Scientist: The target is antibiotic biosynthesis monooxygenase from Clostridia: MIKIVAKNYVKADKVNDYIELAKKLVKATNDKDAGCLHYQLYQDATDPQVLTFLEEWESDEHLKQHMEAEHFKEMVPALSEFQEKPGELNIYQVVK

The starting antibody Fv, numbered sequentially along its heavy (HC) and light (LC) chains, is: VH: EVQLVESGAEVKKPGSSVKVSCKASGDIIRNLVLSWVRQAPGQGLEWMGGILVLVDLKNYAQKFQGRVTITADESTSTAYMELSSLRSEDTAVYYCARIDKYNSGINSFALGLDVWGQGTTVTVSS VL: QSALTQPASVSGSLGQSVTISCTGSSSDVGYIKFVSWYQQHPGKAPNLMIYDTARQSGVSNRFSGSKSGNTASLTISGLQAEDEADYYCSSSAGKEVGVFGGGTKLTVL

In silico complex, binder last:
């Protein structure tokens, strides 16, 4: 199981546009991508410009399939147009 | 502290292939996002391609598409770049480099290259 | 080819400031979303100085990065002899997810 925290820094005047498109990505991912255990967009409680995807995948192969999917290839570049600076991706494994 | 150590210098004939290795230490290679960048003598930096190792996601510069292959071997903690159909203009120093944080790799494989190998000199001559 | 254009050379005297530009070739092919700046001394691997506009750890505050429109700029103040090097910007361009500018040779007079 792989946990992902993908933090994005969105332009102040593009927050609503980002959320609108990101919700479509969330829906497509949950509807179409095998091995998706959790995939949701969260907004930082104190900074509305910080939008974070929290994701859980059964395996690295499922995550690879997600990243190769047409909805990913279409929507992730489109979302990047709303970012004010590069985002952060953190990848975690369960501590046993 | 991630370190990248590349294979030794190579002399190749035109039409042959070269495979440069990049051994990672200080982190497991599966966690890395790596780019390959070359520099011909007296010339600028040229991005060739990159790999997000975790999911084996590869991107190649259009100029090298069809000639370059980038791979990683988790068991040996080593990435590879193979360039085929070598020409004299492929004479260059070849670098592997790590992208600082994966997010810059989605945005660009040339952003945030904060750890570099020492470079591998490849000479293509008859 | 470069979707990113840098001047071939710039020069400045000790203690002065210089600015190195990096301009995308067009708004839809060479548009700069994010940038990095690298310093390279002869015979050495490049060294990351600026990630977008943020200075890397250990980089002197004499180095600053900015961007406006389709142009990114690296400014070096208080020029020192060791600043003499080649400087590269990097970004993405069109369908290319990695590209470097042509490089700028900085000479300290």
């Amino acid at each position: 199981m792989i946990k992902i925290v993908a933090k994005n820094y969105v332009k102040a005047d593009k927050v609503n546009d980002y959320i609108e498109l990101a919700k479509k990505l969330v829906k497509a991912t949950n509807d179409k991508d095998a091995g998706c255990l959790h995939y949701q967009l969260y907004q930082d409680a104190t900074d509305p410009q910080v939008l974070t995807f929290l994701e859980e995948w059964e395996s690295d192969e499922h995550l690879k399939q997600h990243m190769e999917a047409e909805h990913f290839k279409e929507m992730v570049p489109a979302l990047s147009e709303f970012q004010e600076k590069p985002g952060e991706l953190n990848i975690y494994q369960v501590v046993k | 502290e991630v370190q990248l150590v590349e294979s030794g210098a190579e002399v190749k004939k035109p039409g042959s292939s070269v495979k440069v290795s990049c051994k990672a230490s200080g982190d497991i290679i599966r966690n890395l996002v790596l780019s390959w960048v070359r520099q011909a003598p007296g010339q600028g930096l040229e991005w060739m391609g990159g790999i997000l190792v975790l999911v084996d996601l590869k991107n190649y510069a259009q100029k090298f598409q069809g000639r370059v292959t980038i791979t990683a071997d988790e068991s040996t903690s080593t990435a590879y770049m193979e360039l085929s159909s070598l020409r004299s203009e492929d004479t260059a120093v070849y670098y592997c480099a790590r992208i600082d944080k994966y997010n810059s790799g989605i945005n660009s494989f040339a952003l945030g290259l904060d750890v570099w190998g020492q470079g591998t000199t490849v000479t293509v001559s008859s | 080819q470069s979707a990113l254009t840098q001047p071939a050379s710039v020069s400045g005297s000790l203690g002065q400031s210089v600015t190195i530009s990096c301009t995308g070739s067009s708004s839809d092919v060479g548009y700069i979303k994010f940038v990095s700046w690298y310093q390279q001394h002869p015979g050495k691997a490049p060294n990351l100085m600026i990630y977008d506009t943020a200075r890397q750890s250990g980089v002197s505050n004499r180095f600053s990065g900015s961007k406006s429109g389709n142009t990114a700029s690296l400014t070096i103040s208080g020029l020192q002899a060791e600043d003499e090097a080649d400087y590269y910007c990097s970004s993405s361009a069109g369908k290319e997810v990695g590209v470097f500018g042509g490089g700028t040779k900085l000479t300290v007079l």

Colleague: The structures, and each verdict on whether binding rises, falls or holds, are computed rather than measured.

Scientist: The first mutant is HC Y102L, in CDR-H3, where the tyrosine rests against target Leu89. What happens?

Colleague: It is predicted to strengthen binding greatly and becomes the working design. HC Leu102 keeps that contact and adds a hydrogen bond between its backbone and that of target Leu89. HC Ser104 gains target Ala6 and Asn8, and HC Leu52 reaches target Ile91. The compact, branched side chain probably lets the loop settle against the target's strand.

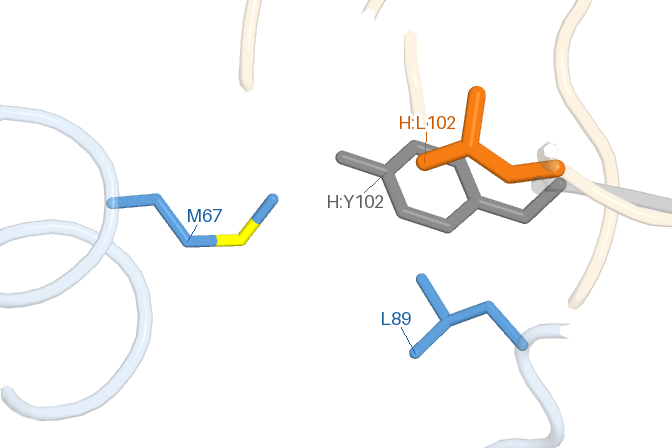
HC Y102L beside target Met67 and Leu89, with the old side chain gray, the new one orange and target residues blue. In every panel, a dashed line is a polar contact in that particular model; the description keeps to bonds found in a majority of the models.

Scientist: What about HC L57N/L102F? These leucines touch target Met67 and Leu89, respectively.

Colleague: The pair is predicted to be highly deleterious. HC Asn57 still meets target Met67, but HC Phe102 only grazes the strand, and the backbone bond disappears. An aromatic ring may fit poorly here, though neither replacement is tested alone.

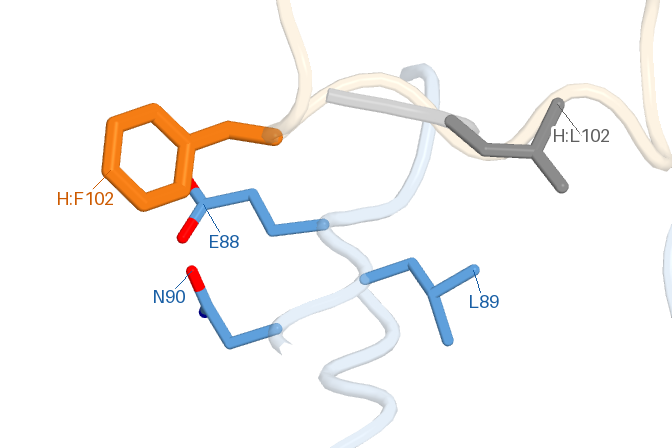
HC L102F near target Glu88, Leu89 and Asn90, with the old binder overlaid on the new pose.

Scientist: Next is HC N31W/K101I. Neither original residue has a steady target contact.

Colleague: This is predicted to weaken binding. HC Trp31 reaches target Ile91 and HC Ile101 meets target Leu89, but the pose shifts. HC Leu52 and Leu54 leave target Ile91, and HC Leu102 loses its backbone bond. The new hydrophobic contacts seem to displace more useful ones.

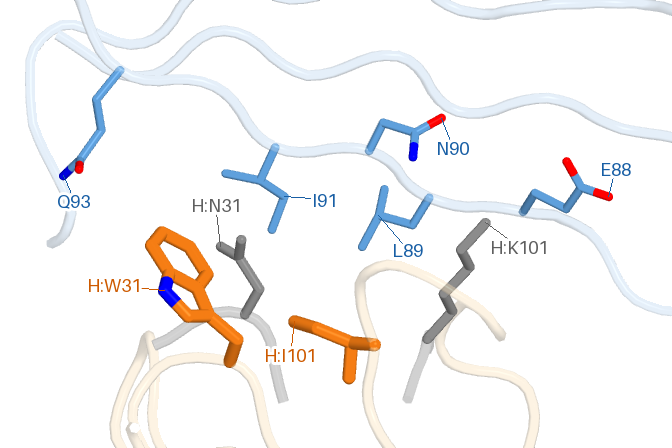
HC N31W/K101I with target Glu88, Leu89, Asn90, Ile91 and Gln93.

Scientist: And HC K101Q/LC F34L? The lysine has no stable partner, while the phenylalanine, in CDR-L1, lies against target Gln83, Lys85 and Pro86.

Colleague: Together they are predicted to be very harmful. No reliable pose emerges, so contacts cannot explain the result.

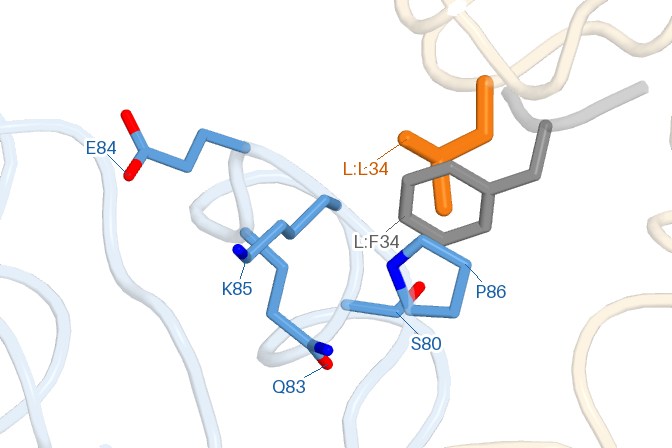
LC F34L with target Ser80, Gln83, Glu84, Lys85 and Pro86.

Scientist: Take HC L57K/LC K33N. The leucine touches target Met67; the lysine contacts target Ser80 and forms a salt bridge with Glu81.

Colleague: The combination is predicted to be deleterious. HC Lys57 keeps target Met67 and adds a salt bridge to Glu68, while LC Asn33 trades the old bridge for a hydrogen bond to the backbone of target Ser80. HC Leu52 loses target Ile91. A charge beside methionine may be unfavorable, but the two effects cannot be separated.

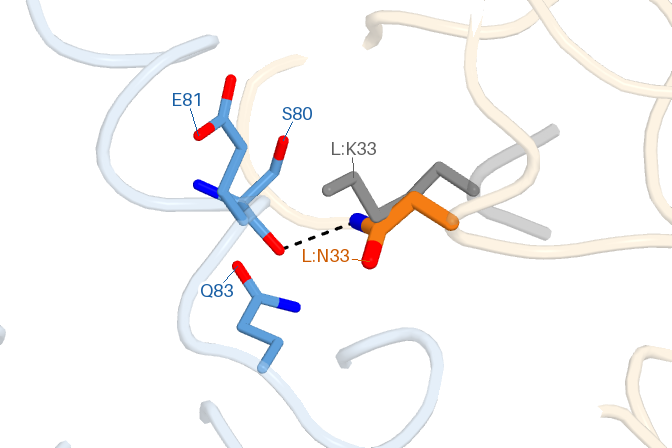
LC K33N beside target Ser80, Glu81 and Gln83.

Scientist: How does HC V55I/I106G fare? The valine, in CDR-H2, sits on target Asp60 and Leu63, and the isoleucine makes no lasting contact.

Colleague: It is predicted to be helpful, and both replacements enter the working design. HC Ile55 extends to target Lys64, while HC Gly106 merely brushes target Val76. LC Lys33 also gains a hydrogen bond to the backbone of target Pro77. Fuller coverage of the helix or a more flexible CDR-H3 could be responsible.

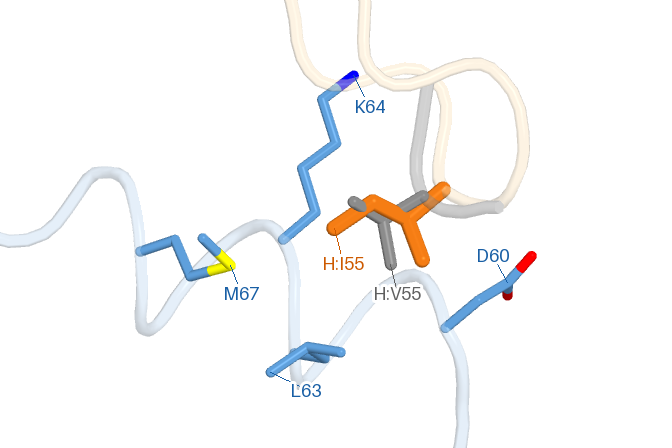
HC V55I against target Asp60, Leu63, Lys64 and Met67.

Scientist: HC I99G removes another CDR-H3 isoleucine with no steady target contact. What follows?

Colleague: Binding is predicted to weaken. The glycine has no partner either, but HC Leu102 loses both its packing and its backbone bond with target Leu89. HC Ile99 probably supports the loop's shape from within the antibody.

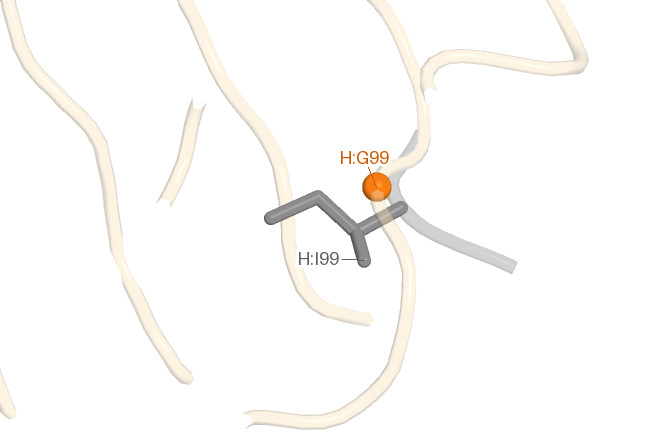
HC I99G, with no target residue close enough to be drawn.

Scientist: Then HC G105Q, where the glycine skims target Asn8, Val76, Ser80 and Gln83?

Colleague: That is predicted to be neutral and is not kept. The glutamine leans on target Val76 and hydrogen-bonds to Gln83, but bonds to the backbones of target Lys7 and Pro77 disappear elsewhere. Gains and losses may cancel.

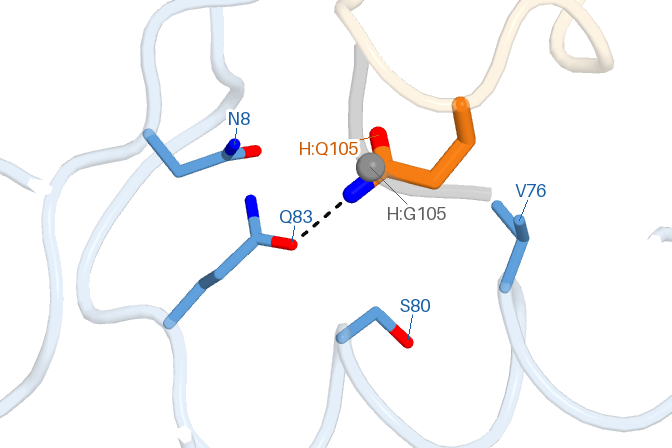
HC G105Q among target Asn8, Val76, Ser80 and Gln83.

Scientist: What does LC F34L do alone? The ring now spans target Ser80, Gln83, Lys85 and Pro86.

Colleague: It is predicted to be harmful. Leucine retains only target Pro86, and neighboring LC Lys33 loses its hydrogen bond to target Ser80. A broad aromatic face apparently covers this loop better than a smaller aliphatic group.

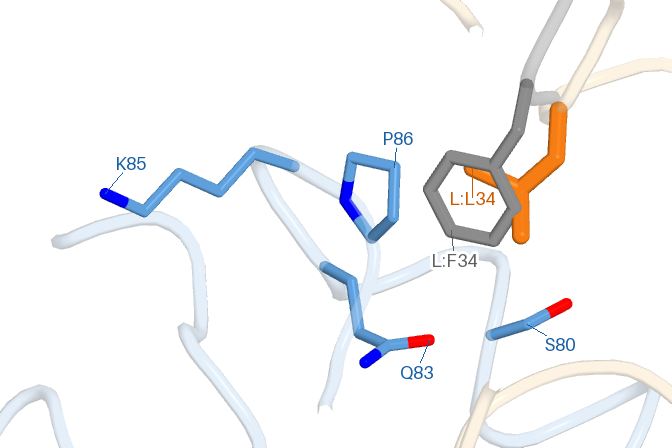
LC F34L beside target Ser80, Gln83, Lys85 and Pro86.

Scientist: And HC R30Q, in CDR-H1? In the working design, the arginine only just reaches target Gln93.

Colleague: This replacement is predicted to be harmless, though arginine stays. Glutamine finds no regular partner, and there was probably little to lose.

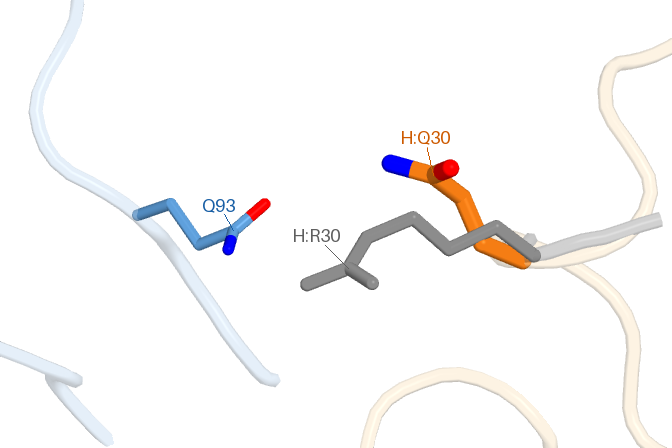
HC R30Q near target Gln93.

Scientist: Consider HC L102M/LC F34Q. The leucine holds target Leu89 through packing and its backbone bond, and the phenylalanine covers target Ser80, Gln83, Lys85 and Pro86.

Colleague: Binding is predicted to weaken sharply. Methionine still touches target Leu89 but lacks the backbone bond, and glutamine makes only glancing contacts. These more flexible side chains may loosen both patches at once, although their shares are unknown.

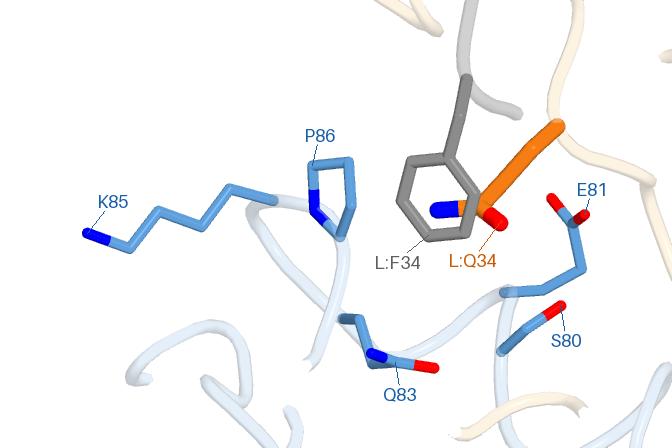
LC F34Q with target Ser80, Glu81, Gln83, Lys85 and Pro86.

Scientist: What of HC S104W/LC D52W? The serine nestles against target Ala6, Gly87 and Leu89, hydrogen-bonding to Asn8 and the backbones of Lys7 and Glu88. The aspartate touches target Pro86.

Colleague: This mutant is predicted to be strongly deleterious. HC Trp104 contacts target Met67 and takes over the packing and backbone bond with Leu89 that HC Leu102 had, while the serine's hydrogen bonds vanish. LC Trp52 lies on target Lys85 and Pro86. Tryptophan is probably too large for the serine's niche, though either replacement could contribute.

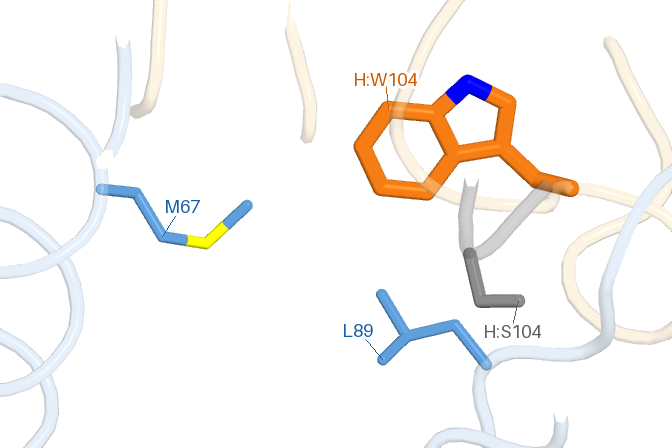
HC S104W near target Met67 and Leu89, with the old binder overlaid on the new pose.

Scientist: Next comes HC S108I/LC K33N. The serine has no stable contact; the lysine touches target Glu81 and hydrogen-bonds to Ser80 and the Pro77 backbone.

Colleague: The pair is predicted to be beneficial and joins the working design. HC Ile108 grazes target Met67, LC Asn33 bonds to the backbone of target Ser80, and LC Lys67 to that of target Glu84. Those bonds may help, but LC K33N also appeared in a weaker mutant, so neither replacement earns sole credit.

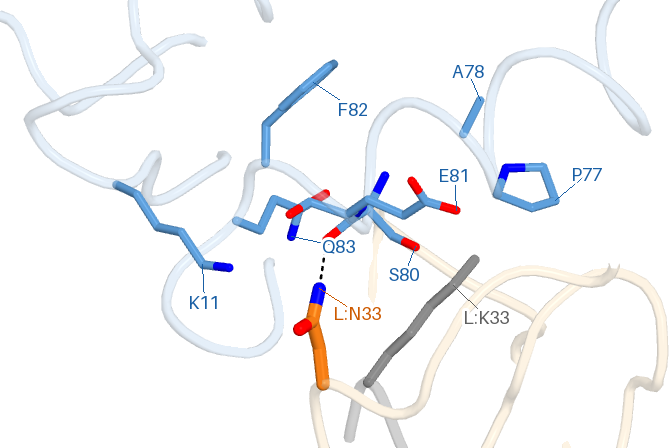
LC K33N with target Lys11, Pro77, Ala78 and Ser80 through Gln83.

Scientist: How about HC L52I/I55H? The leucine meets target Ile91, and the isoleucine lies along target Asp60, Leu63 and Lys64.

Colleague: It is predicted to be very harmful. HC His55 hydrogen-bonds to target Asp60 and reaches Ile2, Ile91 and Gln93, but leaves Leu63 and Lys64. HC Ile52 scarcely reaches target Ile91, HC Leu54 loses it, and a salt bridge from HC Arg30 to target Asp60 breaks. Together, the new shapes seem to unseat CDR-H2.

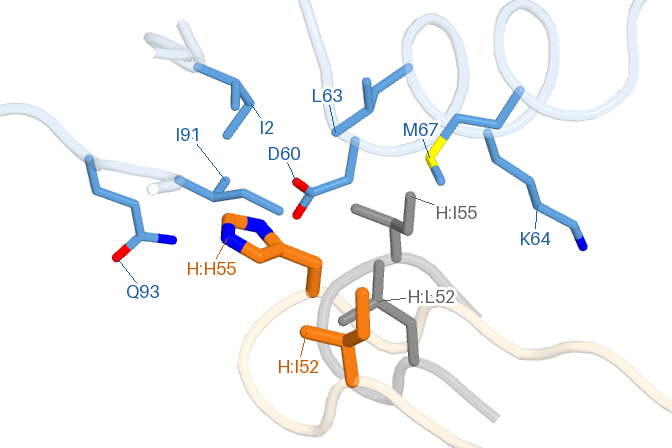
HC L52I/I55H among target Ile2, Asp60, Leu63, Lys64, Met67, Ile91 and Gln93.

Scientist: And LC Y31R/N33Y? The tyrosine rests on target Glu81, and the asparagine bonds to the backbone of target Ser80.

Colleague: The change is predicted to be neutral, so the working design stands. LC Arg31 has no steady partner, while LC Tyr33 covers target Ser80 and Glu81. One tyrosine may substitute for the other.

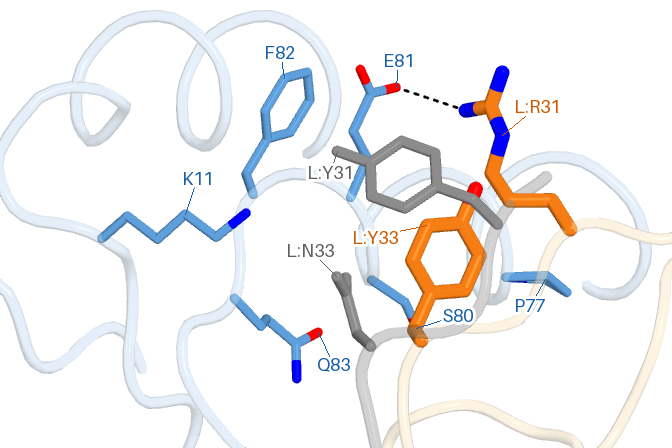
LC Y31R/N33Y near target Lys11, Pro77 and Ser80 through Gln83.

Scientist: Which design is best overall?

Colleague: The one carrying HC V55I/Y102L/I106G/S108I and LC K33N, which has a confidently modelled interface and is predicted to bind far better than the start: VH: EVQLVESGAEVKKPGSSVKVSCKASGDIIRNLVLSWVRQAPGQGLEWMGGILVLIDLKNYAQKFQGRVTITADESTSTAYMELSSLRSEDTAVYYCARIDKLNSGGNIFALGLDVWGQGTTVTVSS VL: QSALTQPASVSGSLGQSVTISCTGSSSDVGYINFVSWYQQHPGKAPNLMIYDTARQSGVSNRFSGSKSGNTASLTISGLQAEDEADYYCSSSAGKEVGVFGGGTKLTVL

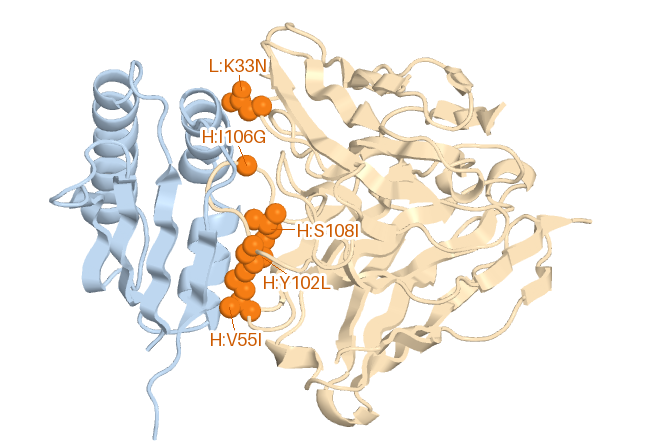
The whole final complex, with the target pale blue, the binder pale orange and side chains that differ from the start as orange spheres.

Scientist: So what does this target want from a binder?

Colleague: The predictions favor a CDR-H3 fitted closely to the target's strands, with leucine at HC 102 pairing backbones with target Leu89, and a small polar serine at HC 104 bonding to target Lys7 and Asn8. HC Ile99 likely braces that loop. In CDR-H2, they favor aliphatic side chains: HC Leu52 and Leu54 on target Ile91, and HC Ile55 and Leu57 along the target helix from Asp60 to Glu68. They also favor aromatic LC Phe34 across target Gln83, Lys85 and Pro86.

HC 30 and 105 appear more tolerant, as do LC 31 and 33 when changed together. The predictions argue against shrinking HC Ile99 or LC Phe34 and, less certainly because the replacements were mostly paired, against rings at HC 55, 102 or 104. New contacts are not favored when they dislodge these anchors.